Scientist: Our target is ribosome-binding factor A from Actinomycetota, and the binder is a nanobody.

Target sequence: MMARHSQRHNKPARRFDRSDRLNELLTRILAEEIELIDDERLTLATITGVSTDRDLTKAKVYVTGMSDDDSLLEAFVGNRQRFQHAIGNQSRLRRVPQLNFIIDETGRSAERIEKILRDLEIPSNE

Starting nanobody: QVQLQESGGGLVQPGGSLRLSCAASGTDFRTARMGWYRQAPGKERELVASILGSSRTTYAESVEGRFTISRDNVKNTLYLQMNSLKPEDTAMYYCRDLSWDSWGQGTQVTVSS

Co-folded model of the target and the binder:
């Protein structure tokens, strides 16, 4: 909690709540900005999580989408400044964290299995 | 600040082998998507192979079956094992951290009879 909000308040419990709220806010800001970017590599791209470090200098941004890993990362990394600008305009952070884009592996394995089954025209269970 | 340093290039005869190494620092190596790229004279830089984790890999069609990308997360080192080398593999090879868009200075591989 920065001094602006804590002039009358004690600090420790609000610090945990603020961390969770910040990660949720960053997730919304980034997700909305994706929809404004005209880039085919970002088709169905999704922010699946944000984890900001304790000193707020870096944030891990977990991503998934329909493009292969390399194309997806190229698109996010190529737009890093745009994403950081969006955070700066829509948050009260004194300093925008540097974004580290990370492929979310948990969902892509399931999607690849489903695509393989469709491409082979194998009947799927209900 | 991400720093990448390649080594292991050299002159080799067709059919030979080389192993490239890339020492990485200043990155969250375990979570980074790492890759090898190459650039032959007069050509654009192209992806050779990339890896996330121990087995999530992508290879260019021209090298699949001959090249193997791997990583050592204890040493923060990326490897490219290049077997059955062809003159067409002659290029400057670059290590890249795709998450930070950081590049090494490159190591030359020359395949010549």

Which site are we discussing?

Colleague: A surface where the target's strands meet neighboring helices. Nothing here is measured: all structures and effects on binding are computed predictions. Numbering runs sequentially along each chain, without an antibody scheme. Each mutant is built on and compared with the best design so far, the reference.

Scientist: Does R56F, in CDR2, strengthen binding?

Colleague: The starting nanobody has no reliable pose, so Arg56 has no contacts to cite. No, predicted binding gets weaker. The mutant's placement is also uncertain, leaving the cause open.

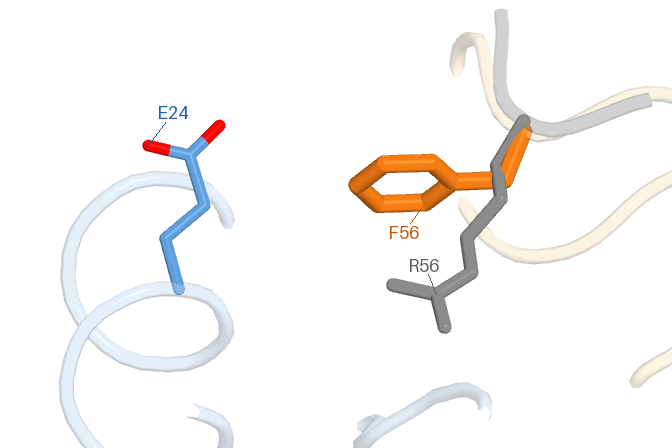
R56F is overlaid on the mutant's pose near target Glu24, with the old side chain gray, the new one orange and target residues blue. These views use one predicted model apiece and draw its polar contacts as dashes; the text counts only contacts that most of the models share.

Scientist: Does D28H/R56Q/L98I make a better or a worse binder?

Colleague: That changes a residue in each CDR, none with known partners. A worse binder, by prediction. It has no dependable pose to explain why.

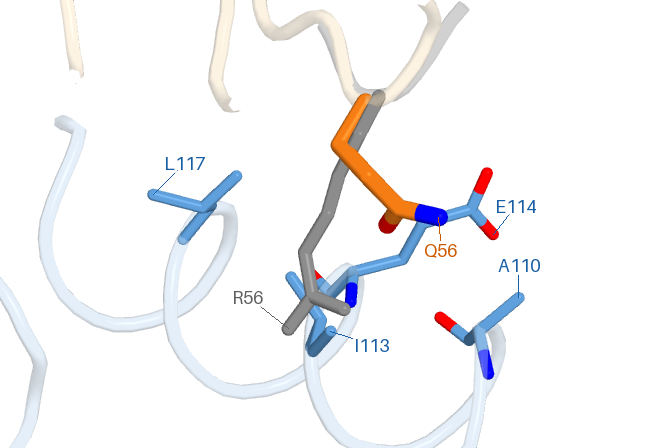
R56Q is overlaid on the mutant's pose beside target Ala110, Ile113, Glu114 and Leu117.

Scientist: Does binding get worse or better with D28N/L52E/R96L?

Colleague: Again all three CDRs change, with the original contacts unknown. Worse, the model suggests. The nanobody remains unplaced, and no single mutation can be blamed.

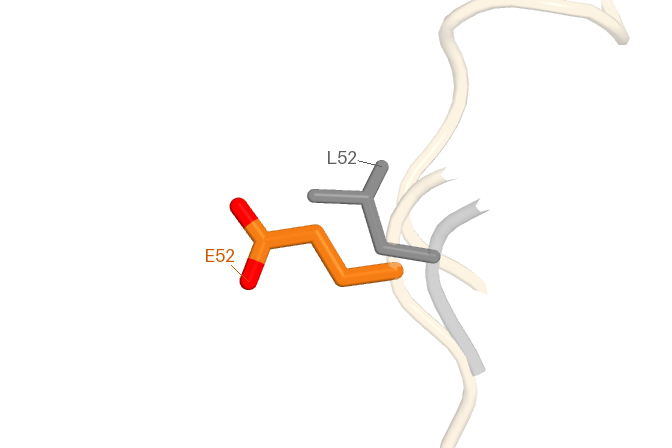
L52E is overlaid on the mutant's pose, with no target residue near enough to draw.

Scientist: Would swapping the reference for S99F improve our hit?

Colleague: Ser99 sits in CDR3, with no defined partner yet. No, it's a predicted setback. Without a trustworthy pose, I can't say what the ring meets.

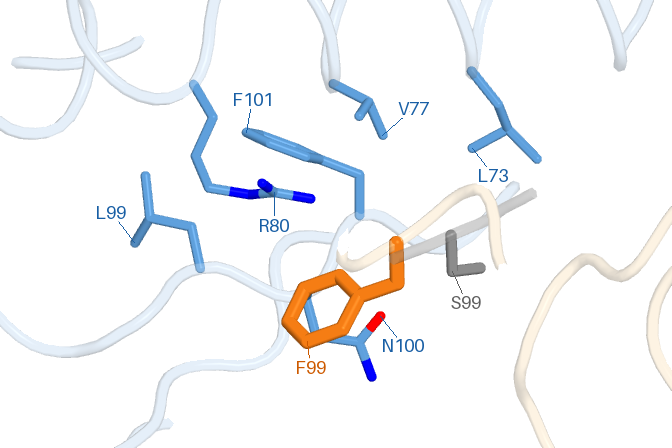
S99F is shown with target Leu73, Val77, Arg80 and Phe101.

Scientist: Would S50Y tighten or loosen the grip?

Colleague: Ser50 is in CDR2, its contacts likewise unresolved. Loosen it, according to the model, which offers no clear structural reason. The starting design remains the reference.

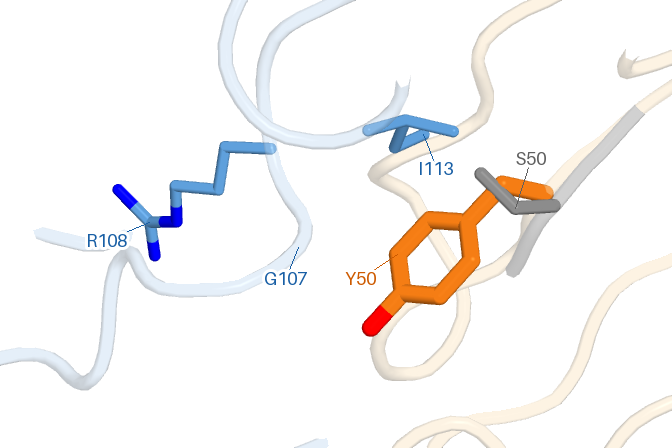
S50Y is overlaid on the mutant's pose near target Gly107, Arg108 and Ile113.

Scientist: Does T31S strengthen binding?

Colleague: This removes a methyl group from Thr31 in CDR1, whose partners are unknown. Yes, it strengthens predicted binding, and becomes the reference. A defined pose emerges, with binder Ser31 against target Ile102. Perhaps the smaller side chain fits that strand more easily, though there is no reliable earlier pose for comparison.

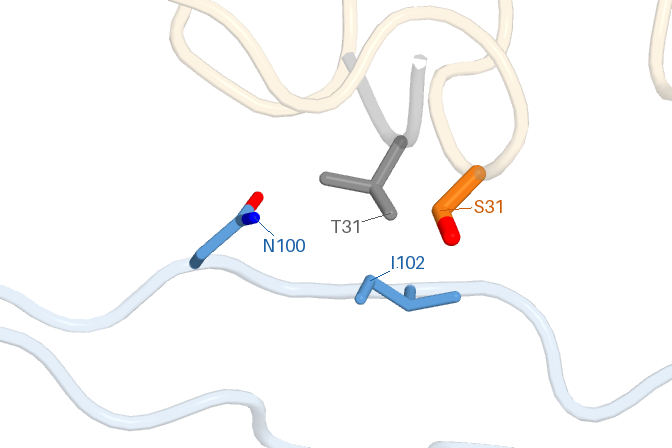
T31S is shown beside target Asn100 and Ile102.

Scientist: Is D28S/L98V/S99L a better or a worse binder?

Colleague: In the reference, binder Asp28 forms a salt bridge with target Lys60, and binder Leu98 rests on target Asp70. Binder Ser99 hydrogen-bonds to the backbone of target Phe101 and, through its own backbone, to target Arg80. The prediction is a far worse binder. The pose becomes uncertain, plausibly because polar contacts are removed, but the mutations aren't separated here.

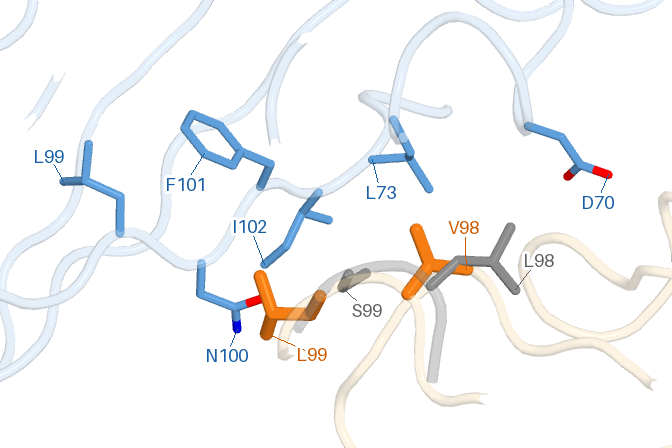
S99L and L98V are overlaid on the earlier pose near target Asp70, Leu73 and Phe101.

Scientist: Does binding get worse or better with R33Y/R96Y/S99Q?

Colleague: Binder Arg33, in CDR1, forms salt bridges with target Asp69 and Asp70 and lies against target Leu73. Binder Arg96 pairs with target Glu74, and Ser99 bonds as before. Far worse, the model says. No convincing pose remains. Taking positive charges away from an acidic patch is a likely contributor.

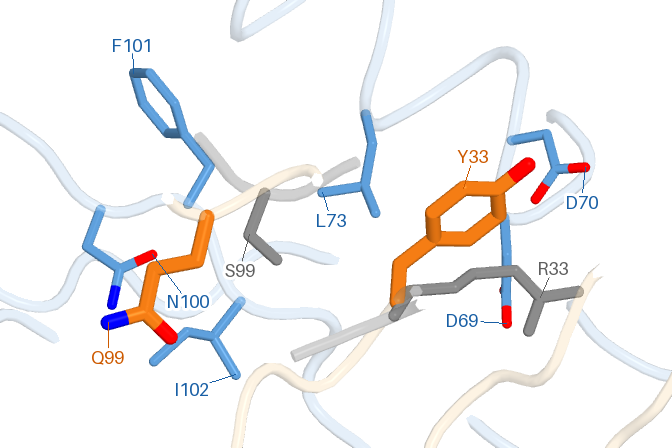
S99Q and R33Y are overlaid on the earlier pose near target Asp69, Asp70, Leu73 and Phe101.

Scientist: Would moving to S99N improve our hit?

Colleague: Binder Ser99 holds those hydrogen bonds to target Arg80 and Phe101. Yes, a large predicted improvement, so the reference becomes T31S/S99N. Asn99 keeps the bonds and also reaches target Leu73. Its slightly longer polar side chain seems to add packing without sacrificing hydrogen bonding.

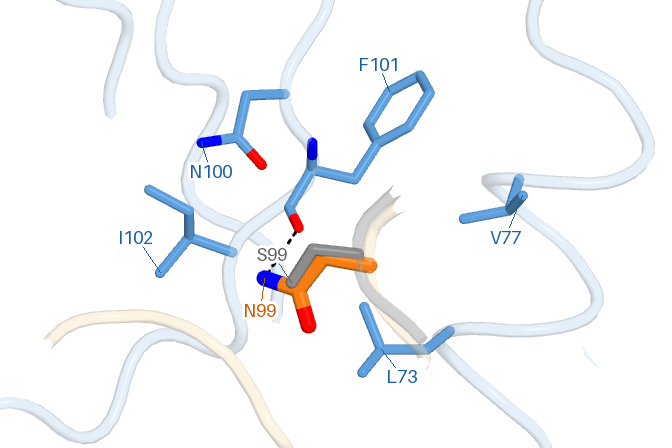
S99N is shown with target Leu73, Val77 and Phe101.

Scientist: Would T57I/L98I/N99S tighten or loosen the grip?

Colleague: Binder Thr57, in CDR2, has no consistent partner. Binder Leu98 touches target Asp70, and binder Asn99 engages target Leu73, Arg80 and Phe101. Loosen it greatly, by prediction. Binder Ile57 still lacks a partner, while Ile98 meets target Leu73 and Ser99 loses it, keeping the hydrogen bonds. Binder Arg56 gains contact with target Glu105, and binder Trp100 trades packing against target Arg80 for a backbone hydrogen bond. Undoing S99N may explain much of the loss.

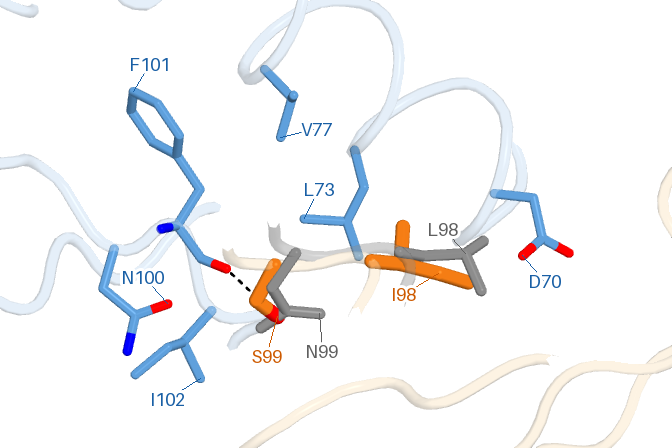
N99S and L98I are shown with target Asp70, Leu73 and Phe101.

Scientist: Does N99L strengthen binding?

Colleague: Binder Asn99 combines contact with target Leu73 and hydrogen bonds to target Arg80 and Phe101. No, predicted binding gets much weaker, and the pose is no longer reliable. Leucine is similar in size, but its side chain cannot hydrogen-bond, which suggests polarity matters beside this strand.

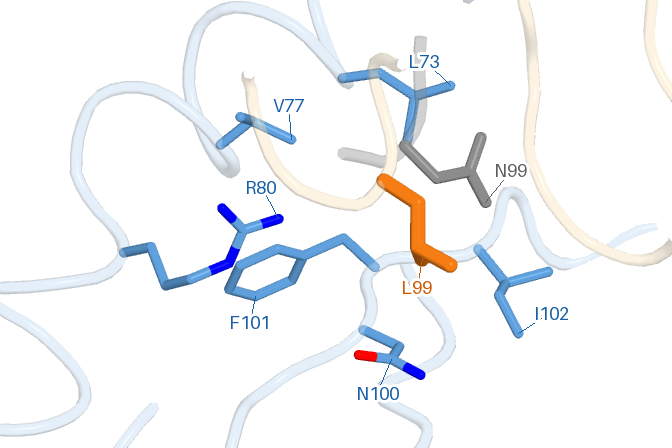
N99L is shown with target Leu73, Val77, Arg80 and Phe101.

Scientist: Does G53E/R56K/N99V make a better or a worse binder?

Colleague: Binder Gly53, in CDR2, makes no lasting contact, binder Arg56 pairs with target Asp69, and Asn99 sits as just described. A far worse binder is expected, with no settled placement. Valine, like leucine, lacks a polar side chain, although the CDR2 mutations could also contribute.

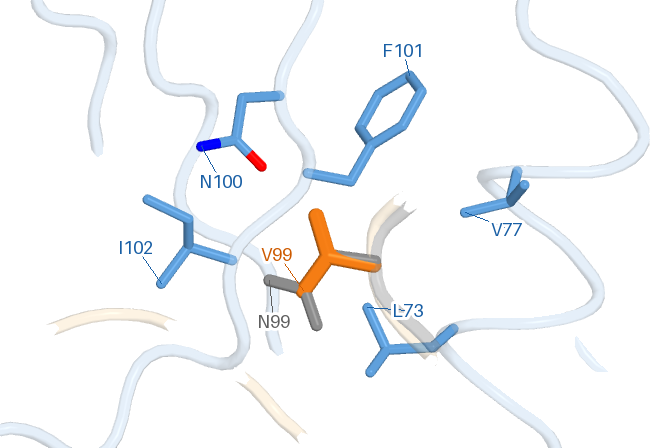
N99V is overlaid on the earlier pose near target Leu73, Val77 and Phe101.

Scientist: Does binding get worse or better with S31Y?

Colleague: Binder Ser31 lies against target Ile102. Much worse, the model predicts. Tyr31 keeps that contact and adds target Lys60, so touching more doesn't guarantee a gain. Since serine also outperforms threonine, I infer that this position prefers something small.

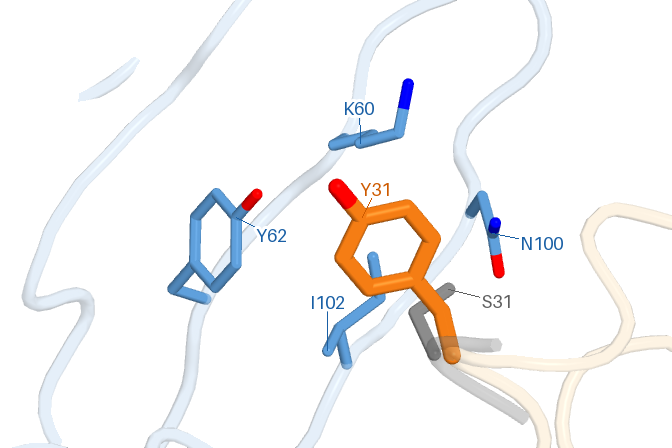
S31Y is shown with target Lys60, Tyr62, Asn100 and Ile102.

Scientist: Would replacing the reference with R33L improve our hit?

Colleague: Binder Arg33 pairs with target Asp69 and Asp70 while leaning on target Leu73. No, a large predicted setback, and the nanobody loses its defined position. Leucine offers hydrophobic surface but no charge, so this single mutation points to the salt bridges as an anchor.

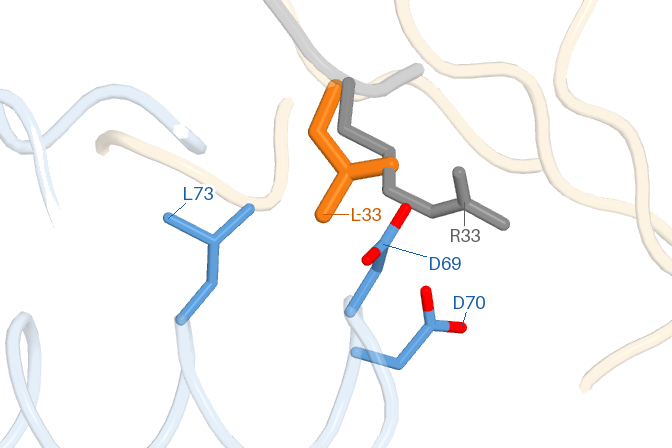
R33L is overlaid on the earlier pose beside target Asp69, Asp70 and Leu73.

Scientist: Would R56L tighten or loosen the grip?

Colleague: Binder Arg56 forms a salt bridge with target Asp69. Loosen it sharply, in the model. The nanobody adopts a different pose, with its Leu56 against target Glu74. The arginine probably helps orient it on the acidic patch.

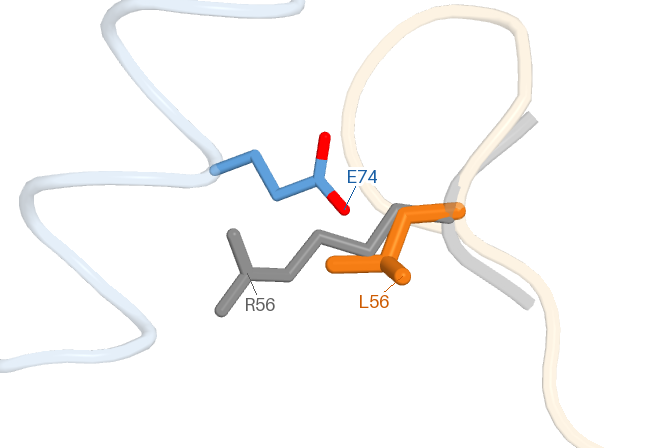
R56L is overlaid on the mutant's pose beside target Glu74.

Scientist: Does L98G/N99S/D101G strengthen binding?

Colleague: All are in CDR3. Binder Leu98 touches target Asp70, binder Asn99 engages target Leu73, Arg80 and Phe101, and binder Asp101 grazes target Val77. Yes, it greatly strengthens predicted binding, and this mutant becomes the reference.

The glycines make only glancing contact, Gly98 with target Leu73 and Val77, and Gly101 with target Val77 and Arg80. Binder Ser99 loses target Leu73 but keeps the hydrogen bonds and adds a backbone-to-backbone bond with target Phe101. Binder Trp100 exchanges packing against target Arg80 for a backbone hydrogen bond. There are apparent costs too: binder Arg96 loses its salt bridge to target Glu74, and binder Arg56 approaches the similarly charged target Arg108.

The glycines may let the loop settle against the target's strand. N99S alone would undo an earlier gain, so the benefit seems to depend on one or both of them.

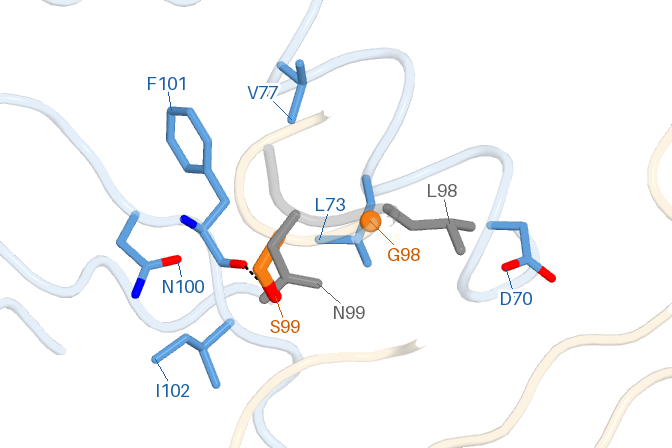
N99S and L98G are shown with target Asp70, Leu73, Val77 and Phe101.

Scientist: Is D28Y/S99N/G101P a better or a worse binder?

Colleague: Binder Asp28 pairs with target Lys60, binder Ser99 bonds to target Arg80 and Phe101, and binder Gly101 brushes target Val77 and Arg80. A far worse binder, by prediction, with no dependable pose. Tyrosine removes a charge pair, proline restricts the backbone, and asparagine may not suit the altered loop. Any of these could be responsible.

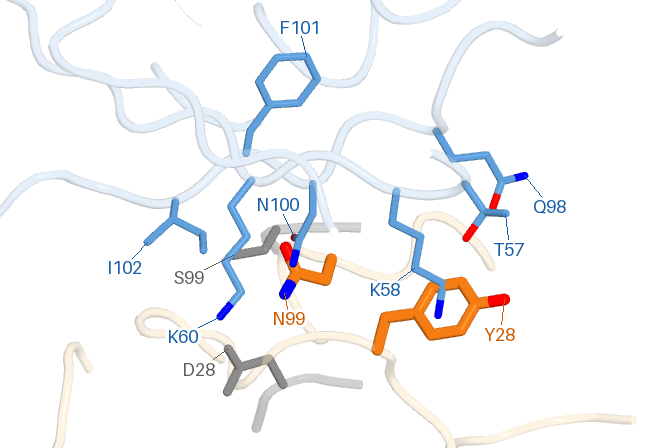
S99N and D28Y are overlaid on the earlier pose near target Lys58, Lys60, Asn100 and Phe101.

Scientist: Does binding get worse or better with S50N?

Colleague: Binder Ser50 hydrogen-bonds to target Asp70. Much worse, the model indicates. Yet Asn50 keeps that bond, and binder Trp100 gains one to target Asn100. The contacts don't explain this loss.

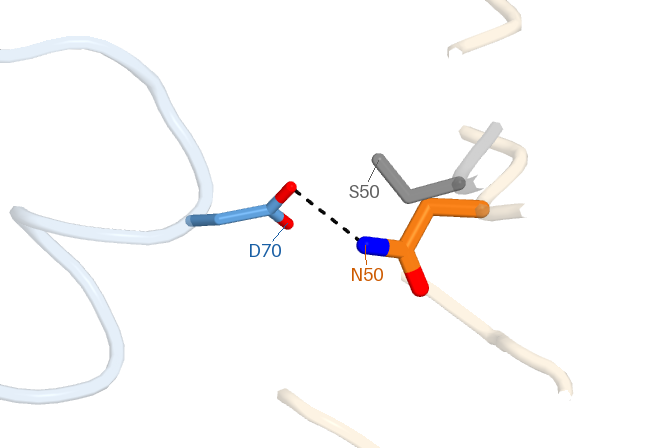
S50N is shown beside target Asp70.

Scientist: Would swapping the reference for S99L improve our hit?

Colleague: Binder Ser99 bonds to target Arg80 and the backbone of target Phe101. No, a large predicted setback, leaving the pose unresolved. Leucine fares badly in place of either asparagine or serine, which supports a need for a compact polar side chain.

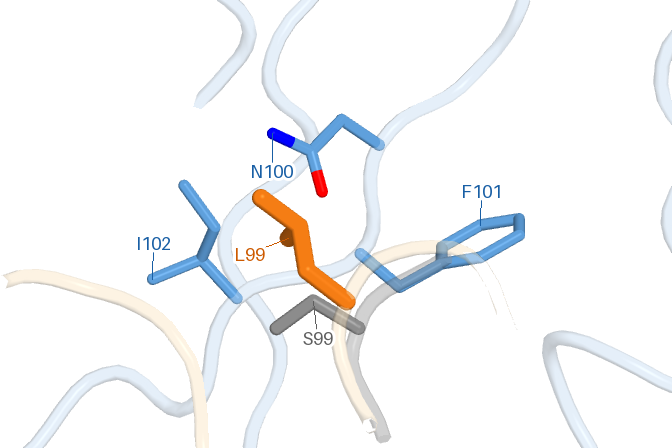
S99L is overlaid on the earlier pose near target Asn100, Phe101 and Ile102.

Scientist: Which design comes out best overall?

Colleague: The one carrying T31S/L98G/D101G, with position 99 back at its original serine. Its predicted binding is far better than the starting nanobody's, and its interface is modelled with confidence.

Its sequence: QVQLQESGGGLVQPGGSLRLSCAASGTDFRSARMGWYRQAPGKERELVASILGSSRTTYAESVEGRFTISRDNVKNTLYLQMNSLKPEDTAMYYCRDGSWGSWGQGTQVTVSS

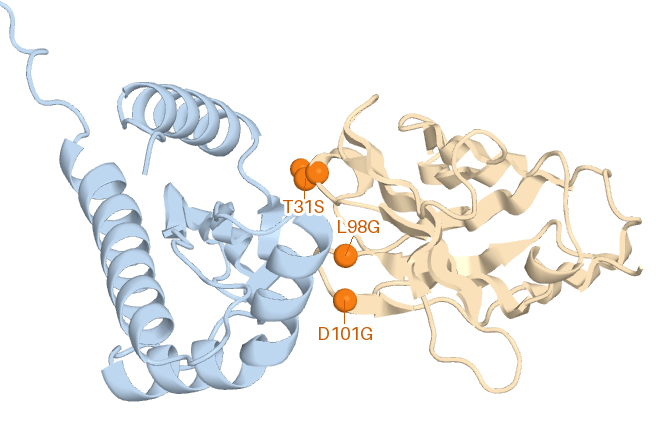
The whole complex shows the target in pale blue and the binder in pale orange, with side chains that differ from the start as orange spheres.

Scientist: What does this target want from a binder?

Colleague: The predictions favor matching its charges. Binder Arg33 and Arg56 face the acidic helix bearing target Asp69 and Asp70, and leucine is a poor substitute for either. Binder Ser50 hydrogen-bonds to the same patch. Binder Asp28 complements target Lys60, although it is never mutated alone.

They also favor a CDR3 that hydrogen-bonds to target Arg80 and the strand backbone at target Phe101. Binder position 99 does best small and polar: asparagine alongside Leu98 and Asp101 or, better still, serine with glycines at those positions.

Packing completes the modelled interface. Binder Ser31 meets target Ile102, and binder Trp100 lies across target Lys58, Gln98, Leu99 and Asn100. Binder Leu52 covers target Ile103 and Glu105, while framework Leu47 touches target Asp70. No mutant isolates the contribution of that tryptophan or those leucines.

The predictions argue against removing the arginines at binder positions 33 and 56, putting a hydrophobic side chain at 99, or enlarging the serines at 31 and 50, even when the larger residue keeps the original contact.